# Mutating a nanobody against a Coleophoma EthD domain protein

The target was an EthD domain-containing protein from Coleophoma: MGVQMVVTIWRKDGMSREEFIDYWTKIHAPKLMNSVPALKKYVTKYTQHPLKSVETTSSEEPDGVAVFTADSKEDLDMVFQSKEFFEHVAPDNENYVKEMKTIILSDDEMVTVYERDPK

The starting nanobody, numbered sequentially along its chain, was: QVQLQESGGGLVQAGGSLRLSCAASGHTYSIQIMGWFRQAPGKEREFVGAIGLIIRSISYADSVKDRFTISRDNAKNTVYLEMNNLKPEDTAVYYCAARRLWSPKAGNEELYDYWGQGTQVTVSS

Structure prediction before any mutation:
Amino acid sequence: MGVQMVVTIWRKDGMSREEFIDYWTKIHAPKLMNSVPALKKYVTKYTQHPLKSVETTSSEEPDGVAVFTADSKEDLDMVFQSKEFFEHVAPDNENYVKEMKTIILSDDEMVTVYERDPK
Amino acid sequence: QVQLQESGGGLVQAGGSLRLSCAASGHTYSIQIMGWFRQAPGKEREFVGAIGLIIRSISYADSVKDRFTISRDNAKNTVYLEMNNLKPEDTAVYYCAARRLWSPKAGNEELYDYWGQGTQVTVSS
């Protein structure tokens, strides 16, 4: 009964990975949090996962992954299809993104292979 | 693995309107952007507009700005191109296209992974 929106991001040409991480975490994420009121209402968890440069020398490798957790696809749409996102957040992607790929994982389609009992 | 099918083309008088549809089928959850391109006889194919399916983004070519509107139907995996105040210069084959990756430059046709067969729009004076 839930979904995760997983966004894989490749940094803009001419931007170092360090510059990308700095912009993404210190400029972009706060803009998203402050500009889109729906986010705090419909997203239950938002994490950023910078991929450190130590393990990659290839520009084909991604530079970061963002994960948004919500109760449903419709709840994610309330955020990412919103007027506020379109007007204030989406244009900011041009400042740090070369490409990105978004997939949505649903618990309804999840196959659990192993899970340790919580204790 | 993704199929695109356009519909809604035809003959219309200048000043009129048409609505084109593009239905996507197959593994459509991999699609980030759907766009429209057009090709007039003897000309290179040109960008008309595009819409982001997962993360909202909408862009248009300058020549159609304010006359054309792109929208989507979430329930049917369908994107529309509503064309108003049509001019003879809008006569072309219109193609629907889709991309698996988002990028700022939606108009670069070489980055589109899937293409429809095209639908003819003819605007008579």

Every structure and outcome here was predicted by computer, and binding was never measured.

Variant 1. Gly52Gln added a side chain at a CDR2 position that had no steady contact with the target. The calculation disfavored it relative to the starting design, which remained the incumbent. The nanobody could no longer be placed reliably, perhaps because the loop needed glycine's small size or flexibility.

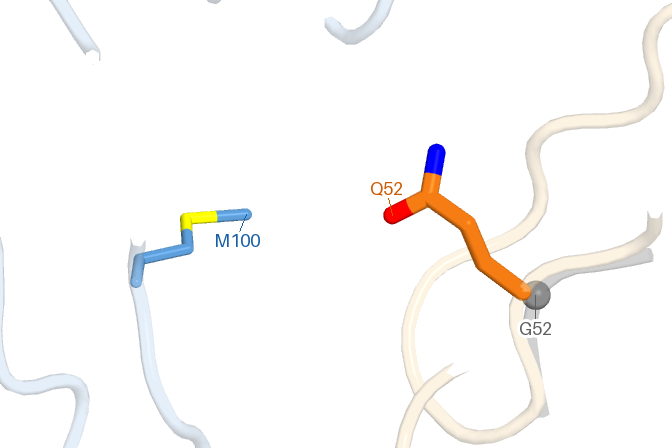
Gly52Gln near target Met100, with the old residue in gray, the new in orange and the target in blue. Dashes in these pictures mark polar contacts in a single prediction; the text counts only contacts that most of the models share.

Variant 2. Ser103Leu replaced a CDR3 serine that rested against target Glu99. This variant was strongly disfavored, and its position on the target became uncertain. A bulky hydrocarbon probably fitted poorly beside the charged glutamate.

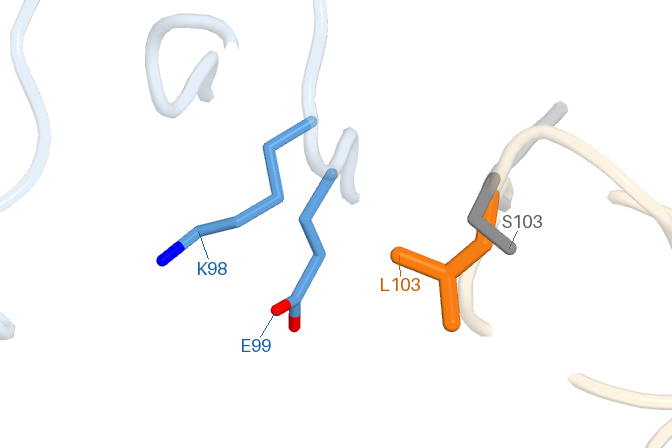
Ser103Leu with target Lys98 and Glu99.

Variant 3. Ile55Met/Pro104Leu changed a CDR2 residue touching target Phe85 and a CDR3 residue touching target Glu94. The pair was disfavored and gave no dependable binding arrangement. Both mutations traded constrained residues for more flexible ones, and either could have been responsible.

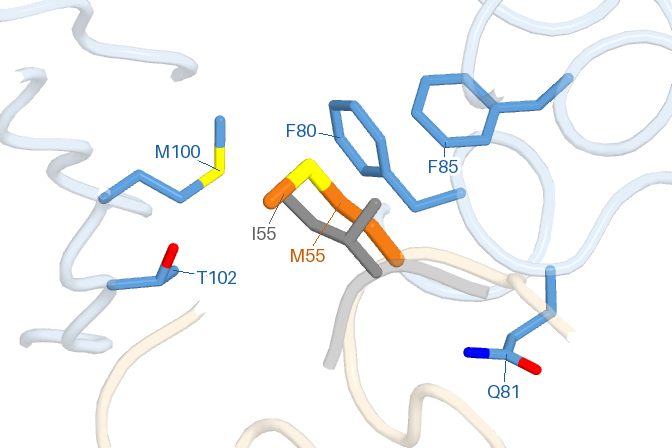
Ile55Met among target Phe80, Gln81, Phe85, Met100 and Thr102.

Variant 4. Gly52Arg/Leu101Lys put positive charges at the noncontacting CDR2 glycine and at a CDR3 leucine lying against target Lys101. The calculation heavily disfavored the combination and left its placement unresolved. Repulsion between the lysines and crowding at binder position 52 were both plausible causes.

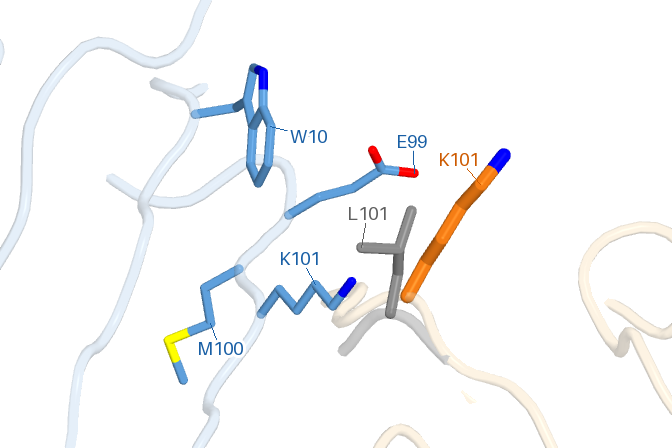
Leu101Lys overlaid on the incumbent's pose, with target Trp10, Glu99, Met100 and Lys101.

Variant 5. Gln32Glu altered a CDR1 glutamine that touched target Lys101 and Thr102 and hydrogen-bonded to the latter's backbone. It was strongly favored and became the incumbent. Glutamate kept the backbone bond and the lysine contact, while exchanging packing against Thr102 for a bond to its side chain. The backbones of binder Ser30 and Arg100 also gained hydrogen bonds to target Lys101, and binder Ser103 bonded to the backbone of target Lys98. A negative charge beside Lys101 may have helped seat both loops.

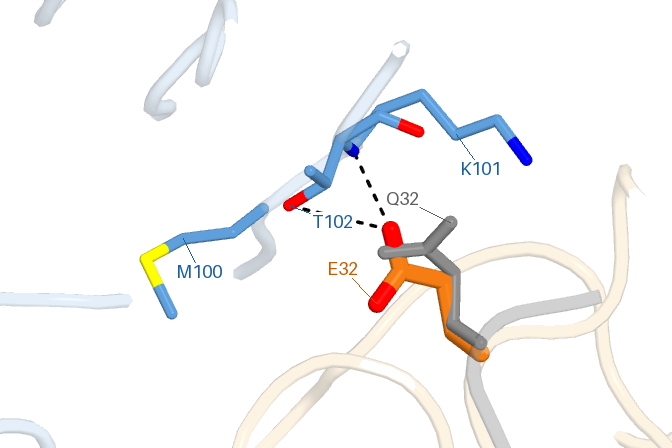
Gln32Glu with target Met100, Lys101 and Thr102.

Variant 6. Glu32Asn/Arg100Gly replaced that glutamate at target Lys101 and Thr102, along with the CDR3 arginine whose backbone bonded to the same lysine. The result was strongly disfavored. Asparagine still touched Thr102 and bonded to its backbone, but lost the side-chain bond and the lysine contact. Glycine only grazed the lysine, and binder Leu101 came away from target Glu99. The missing negative charge, a looser CDR3 or both could explain this.

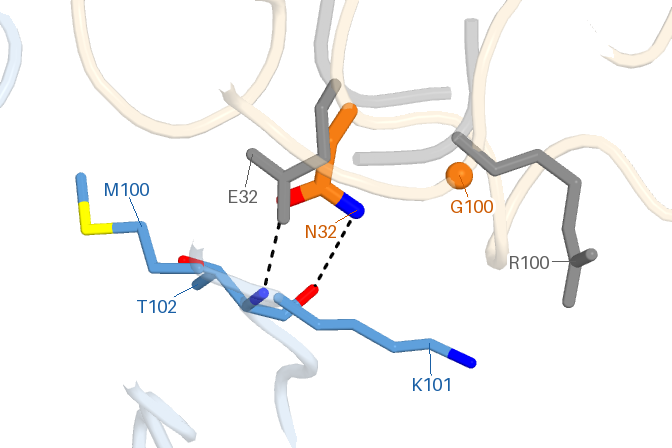
Glu32Asn/Arg100Gly with target Met100, Lys101 and Thr102.

Variant 7. Arg56His/Arg100Thr changed the same CDR3 arginine and one in CDR2, which lay against target Gln81 and Phe86 and shared a backbone hydrogen bond with target Phe80. The calculation was indifferent, so the incumbent stayed. Both replacements preserved their predecessors' contacts, although binder Leu101 left target Glu99. The tolerance probably arose because backbone bonds require no particular side chain.

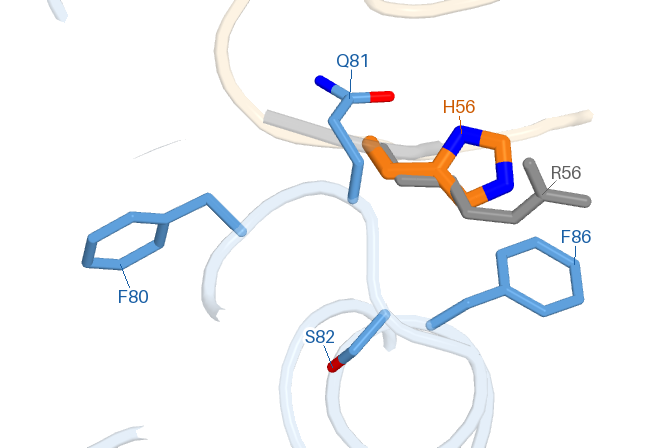
Arg56His with target Phe80, Gln81, Ser82 and Phe86.

Variant 8. Arg56Tyr put a larger ring at the CDR2 site contacting target Phe80, Gln81 and Phe86. It was neither favored nor disfavored and was not kept. Those contacts persisted, and binder Ile55 additionally reached target Met100. Arginine's charge appeared dispensable here.

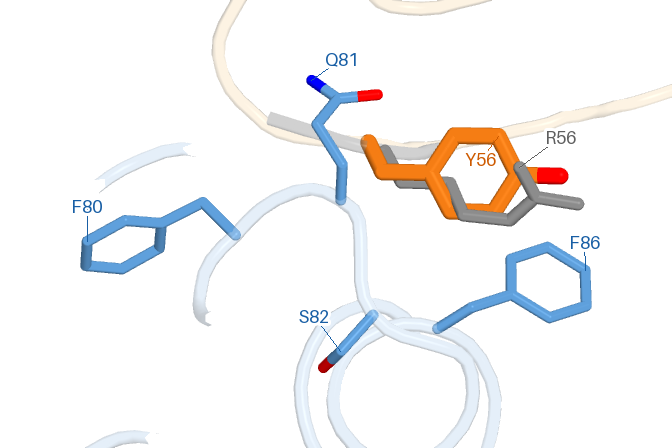
Arg56Tyr beside target Phe80, Gln81, Ser82 and Phe86.

Variant 9. Ile55Phe/Arg100Asp enlarged the CDR2 residue now nestled against target Phe80 and Phe85, and reversed the charge of the CDR3 residue bonded through its backbone to target Lys101. The calculation strongly disfavored it, and no reliable complex emerged. The ring may have been too large, or aspartate may have been repelled by target Glu99.

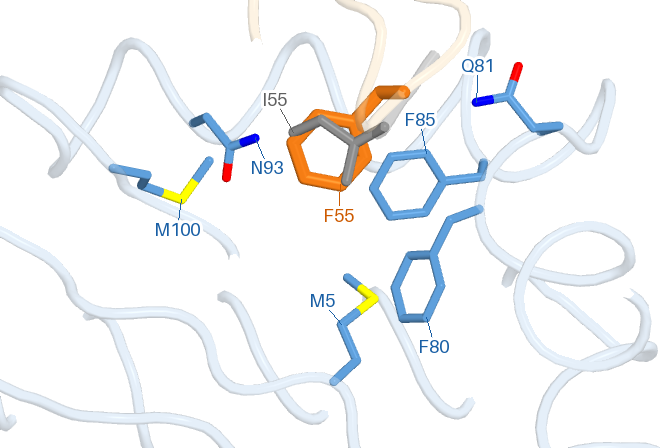
Ile55Phe overlaid on the incumbent's pose, with target residues including Phe80, Phe85 and Met100.

Variant 10. Gly52Asn/Arg99Met replaced the noncontacting CDR2 glycine and a CDR3 arginine that formed a salt bridge with target Glu99. This pair was heavily disfavored, leaving the binding geometry uncertain. Methionine cannot form a salt bridge, but every variant that replaced Gly52 had fared badly, so the charge could not be singled out.

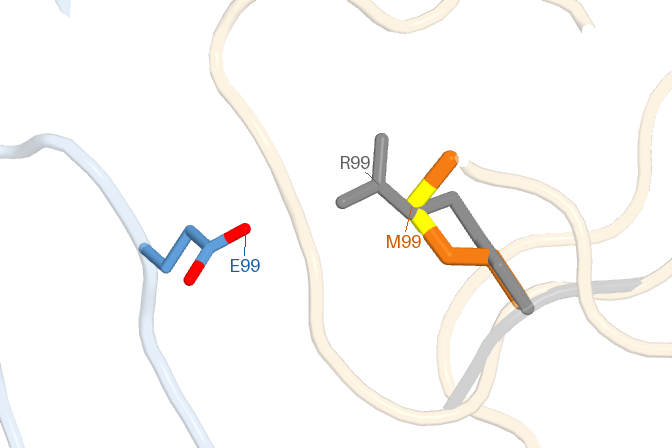
Arg99Met overlaid on the incumbent's pose, with target Glu99.

Variant 11. Arg56His/Arg100Gln revisited the arginines whose backbones bonded to target Phe80 and Lys101, respectively. The calculation showed no real preference, and the incumbent stood. Both sites kept their contacts, while binder Ile55 reached target Met100 and binder Arg72 hydrogen-bonded to target Gln81. Again, the backbone seemed to matter more than the side chains.

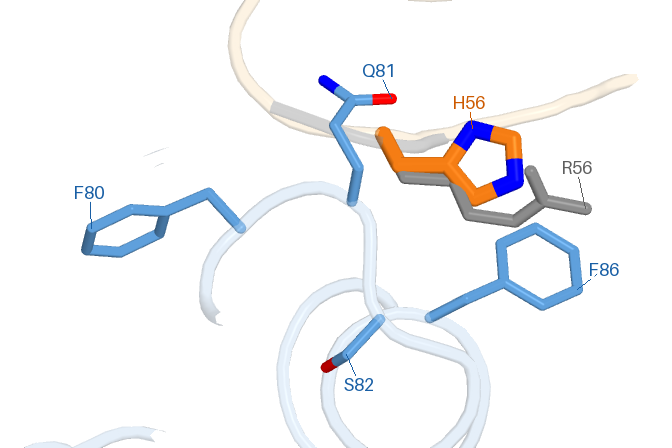
Arg56His near target Phe80, Gln81, Ser82 and Phe86.

Variant 12. Ile55Val trimmed a carbon from the CDR2 side chain touching target Phe80 and Phe85. It was disfavored. Valine kept the Phe85 contact but no longer reached Phe80, while binder Glu32 gained packing against target Thr102. Isoleucine's extra length probably filled this aromatic patch better.

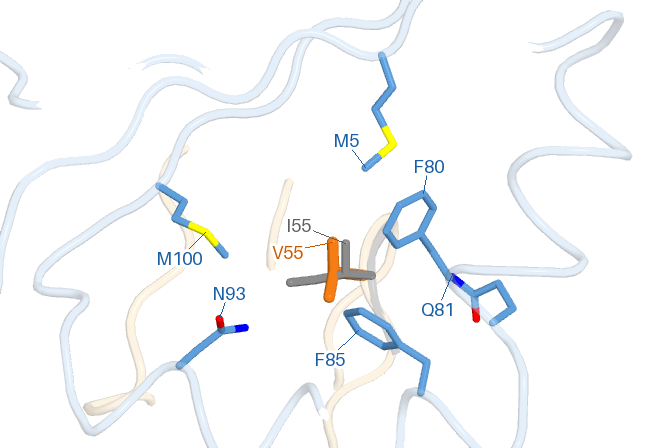
Ile55Val among target residues including Phe80, Phe85 and Met100.

Variant 13. Ala106Met/Asn108Glu changed CDR3 residues that had no consistent contact with the target. The calculation favored the pair, and both joined Glu32 in the incumbent. Neither new residue engaged the target, and binder Glu32 lost its bond to the side chain of target Thr102, so the contacts did not explain the gain.

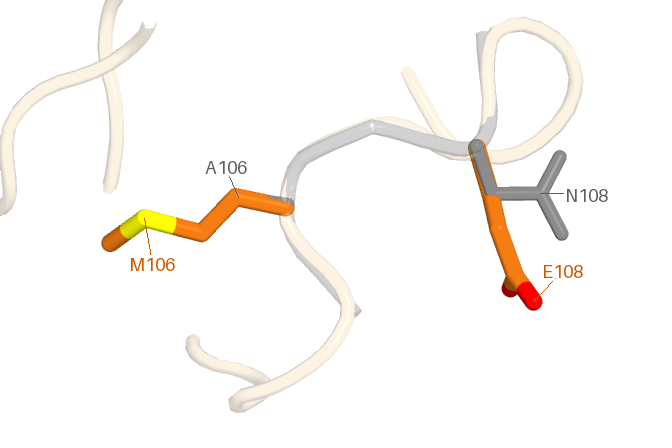
Ala106Met/Asn108Glu, with no target residue close enough to show.

Variant 14. Leu53Phe/Arg99Gly altered a CDR2 leucine whose backbone bonded to target Gln81 and the CDR3 arginine that by now only brushed target Glu99. The variant was disfavored. Phenylalanine retained the bond, and glycine made no lasting contact. Binder Ile54 gained contact with target Met5, but binder Trp102 lost its packing against target Val97. Glycine may have loosened CDR3, though neither mutation was tested alone.

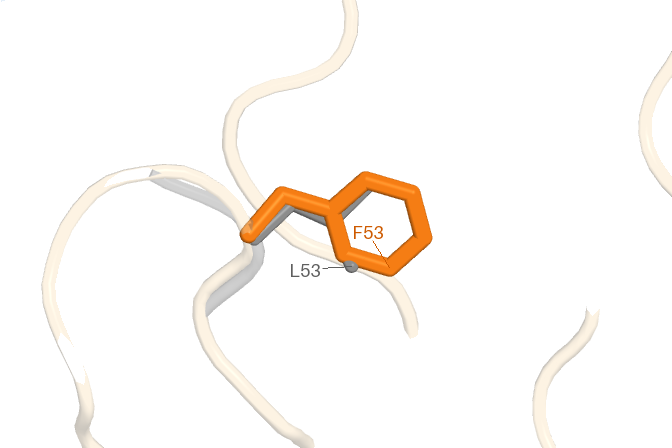
Leu53Phe, with no target residue close enough to show.

Variant 15. Leu111Lys placed a positive charge at a CDR3 position lacking any steady target contact. It was favored and carried into the incumbent. The lysine formed a salt bridge with target Glu99, which likely accounted for the gain: its long, charged side chain could engage an acid that leucine could not.

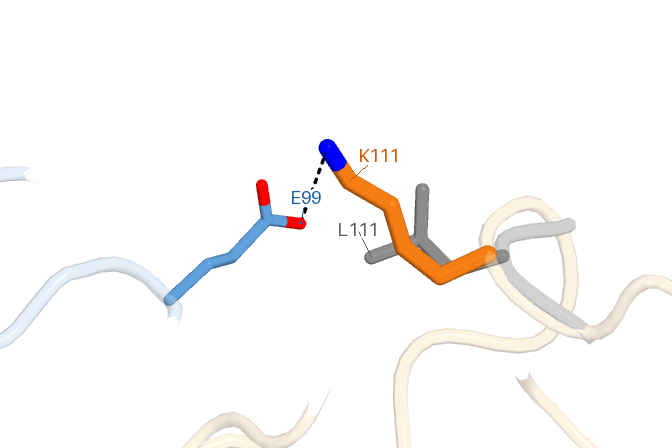
Leu111Lys with target Glu99.

Variant 16. Leu101Gln made a polar substitution for the CDR3 leucine lying across target Glu99 and Lys101. The calculation disfavored it. Glutamine touched the same residues, but binder Glu32 lost its packing against target Lys101 while regaining the side-chain bond to target Thr102. Leucine may have better suited the hydrocarbon stems of those charged target residues.

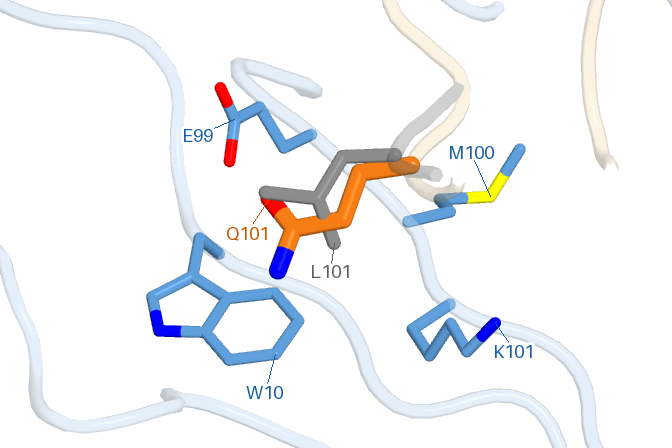
Leu101Gln with target Trp10, Glu99, Met100 and Lys101.

The best design was variant 15, carrying Gln32Glu/Ala106Met/Asn108Glu/Leu111Lys. It was strongly favored over the starting nanobody, and its interface was predicted with confidence.

Its sequence was: QVQLQESGGGLVQAGGSLRLSCAASGHTYSIEIMGWFRQAPGKEREFVGAIGLIIRSISYADSVKDRFTISRDNAKNTVYLEMNNLKPEDTAVYYCAARRLWSPKMGEEEKYDYWGQGTQVTVSS

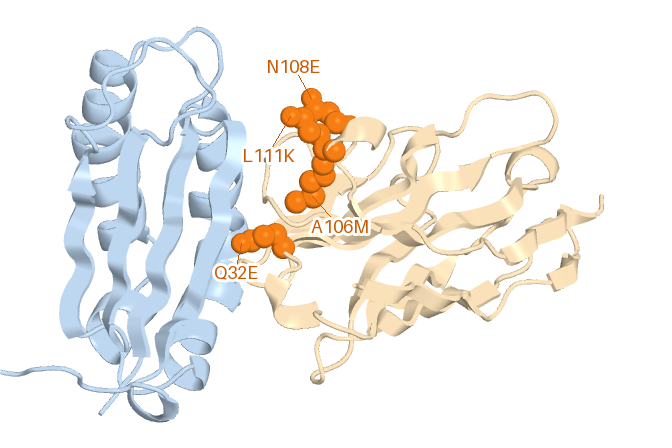
The final complex, with the target in pale blue, the nanobody in pale orange and the mutated side chains as orange spheres.

Against this target, the predictions favored complementary charges along the strand bearing target Glu99 and Lys101. That meant glutamate at binder position 32, beside the lysine, and lysine at binder position 111, which joined binder Arg99 in pairing with the acid. Hydrophobic fit also counted: isoleucine was preferred at binder position 55, against target Phe80 and Phe85, and leucine at binder position 101. Binder Trp102 lay against target Asn93, Val97 and Met100, and binder Ile54 and Ile58 added packing, but none of these was varied. Binder positions 56 and 100 supplied backbone bonds and accepted several side chains, while Met106 and Glu108 were favored together for no evident reason.

Within the binder, the predictions argued against shortening Ile55, making Leu101 polar, putting hydrophobic bulk at Ser103 or replacing Gly52. Losing Arg99 or Pro104, or placing glycine or aspartate at position 100, also looked risky, although those changes were only tried alongside others.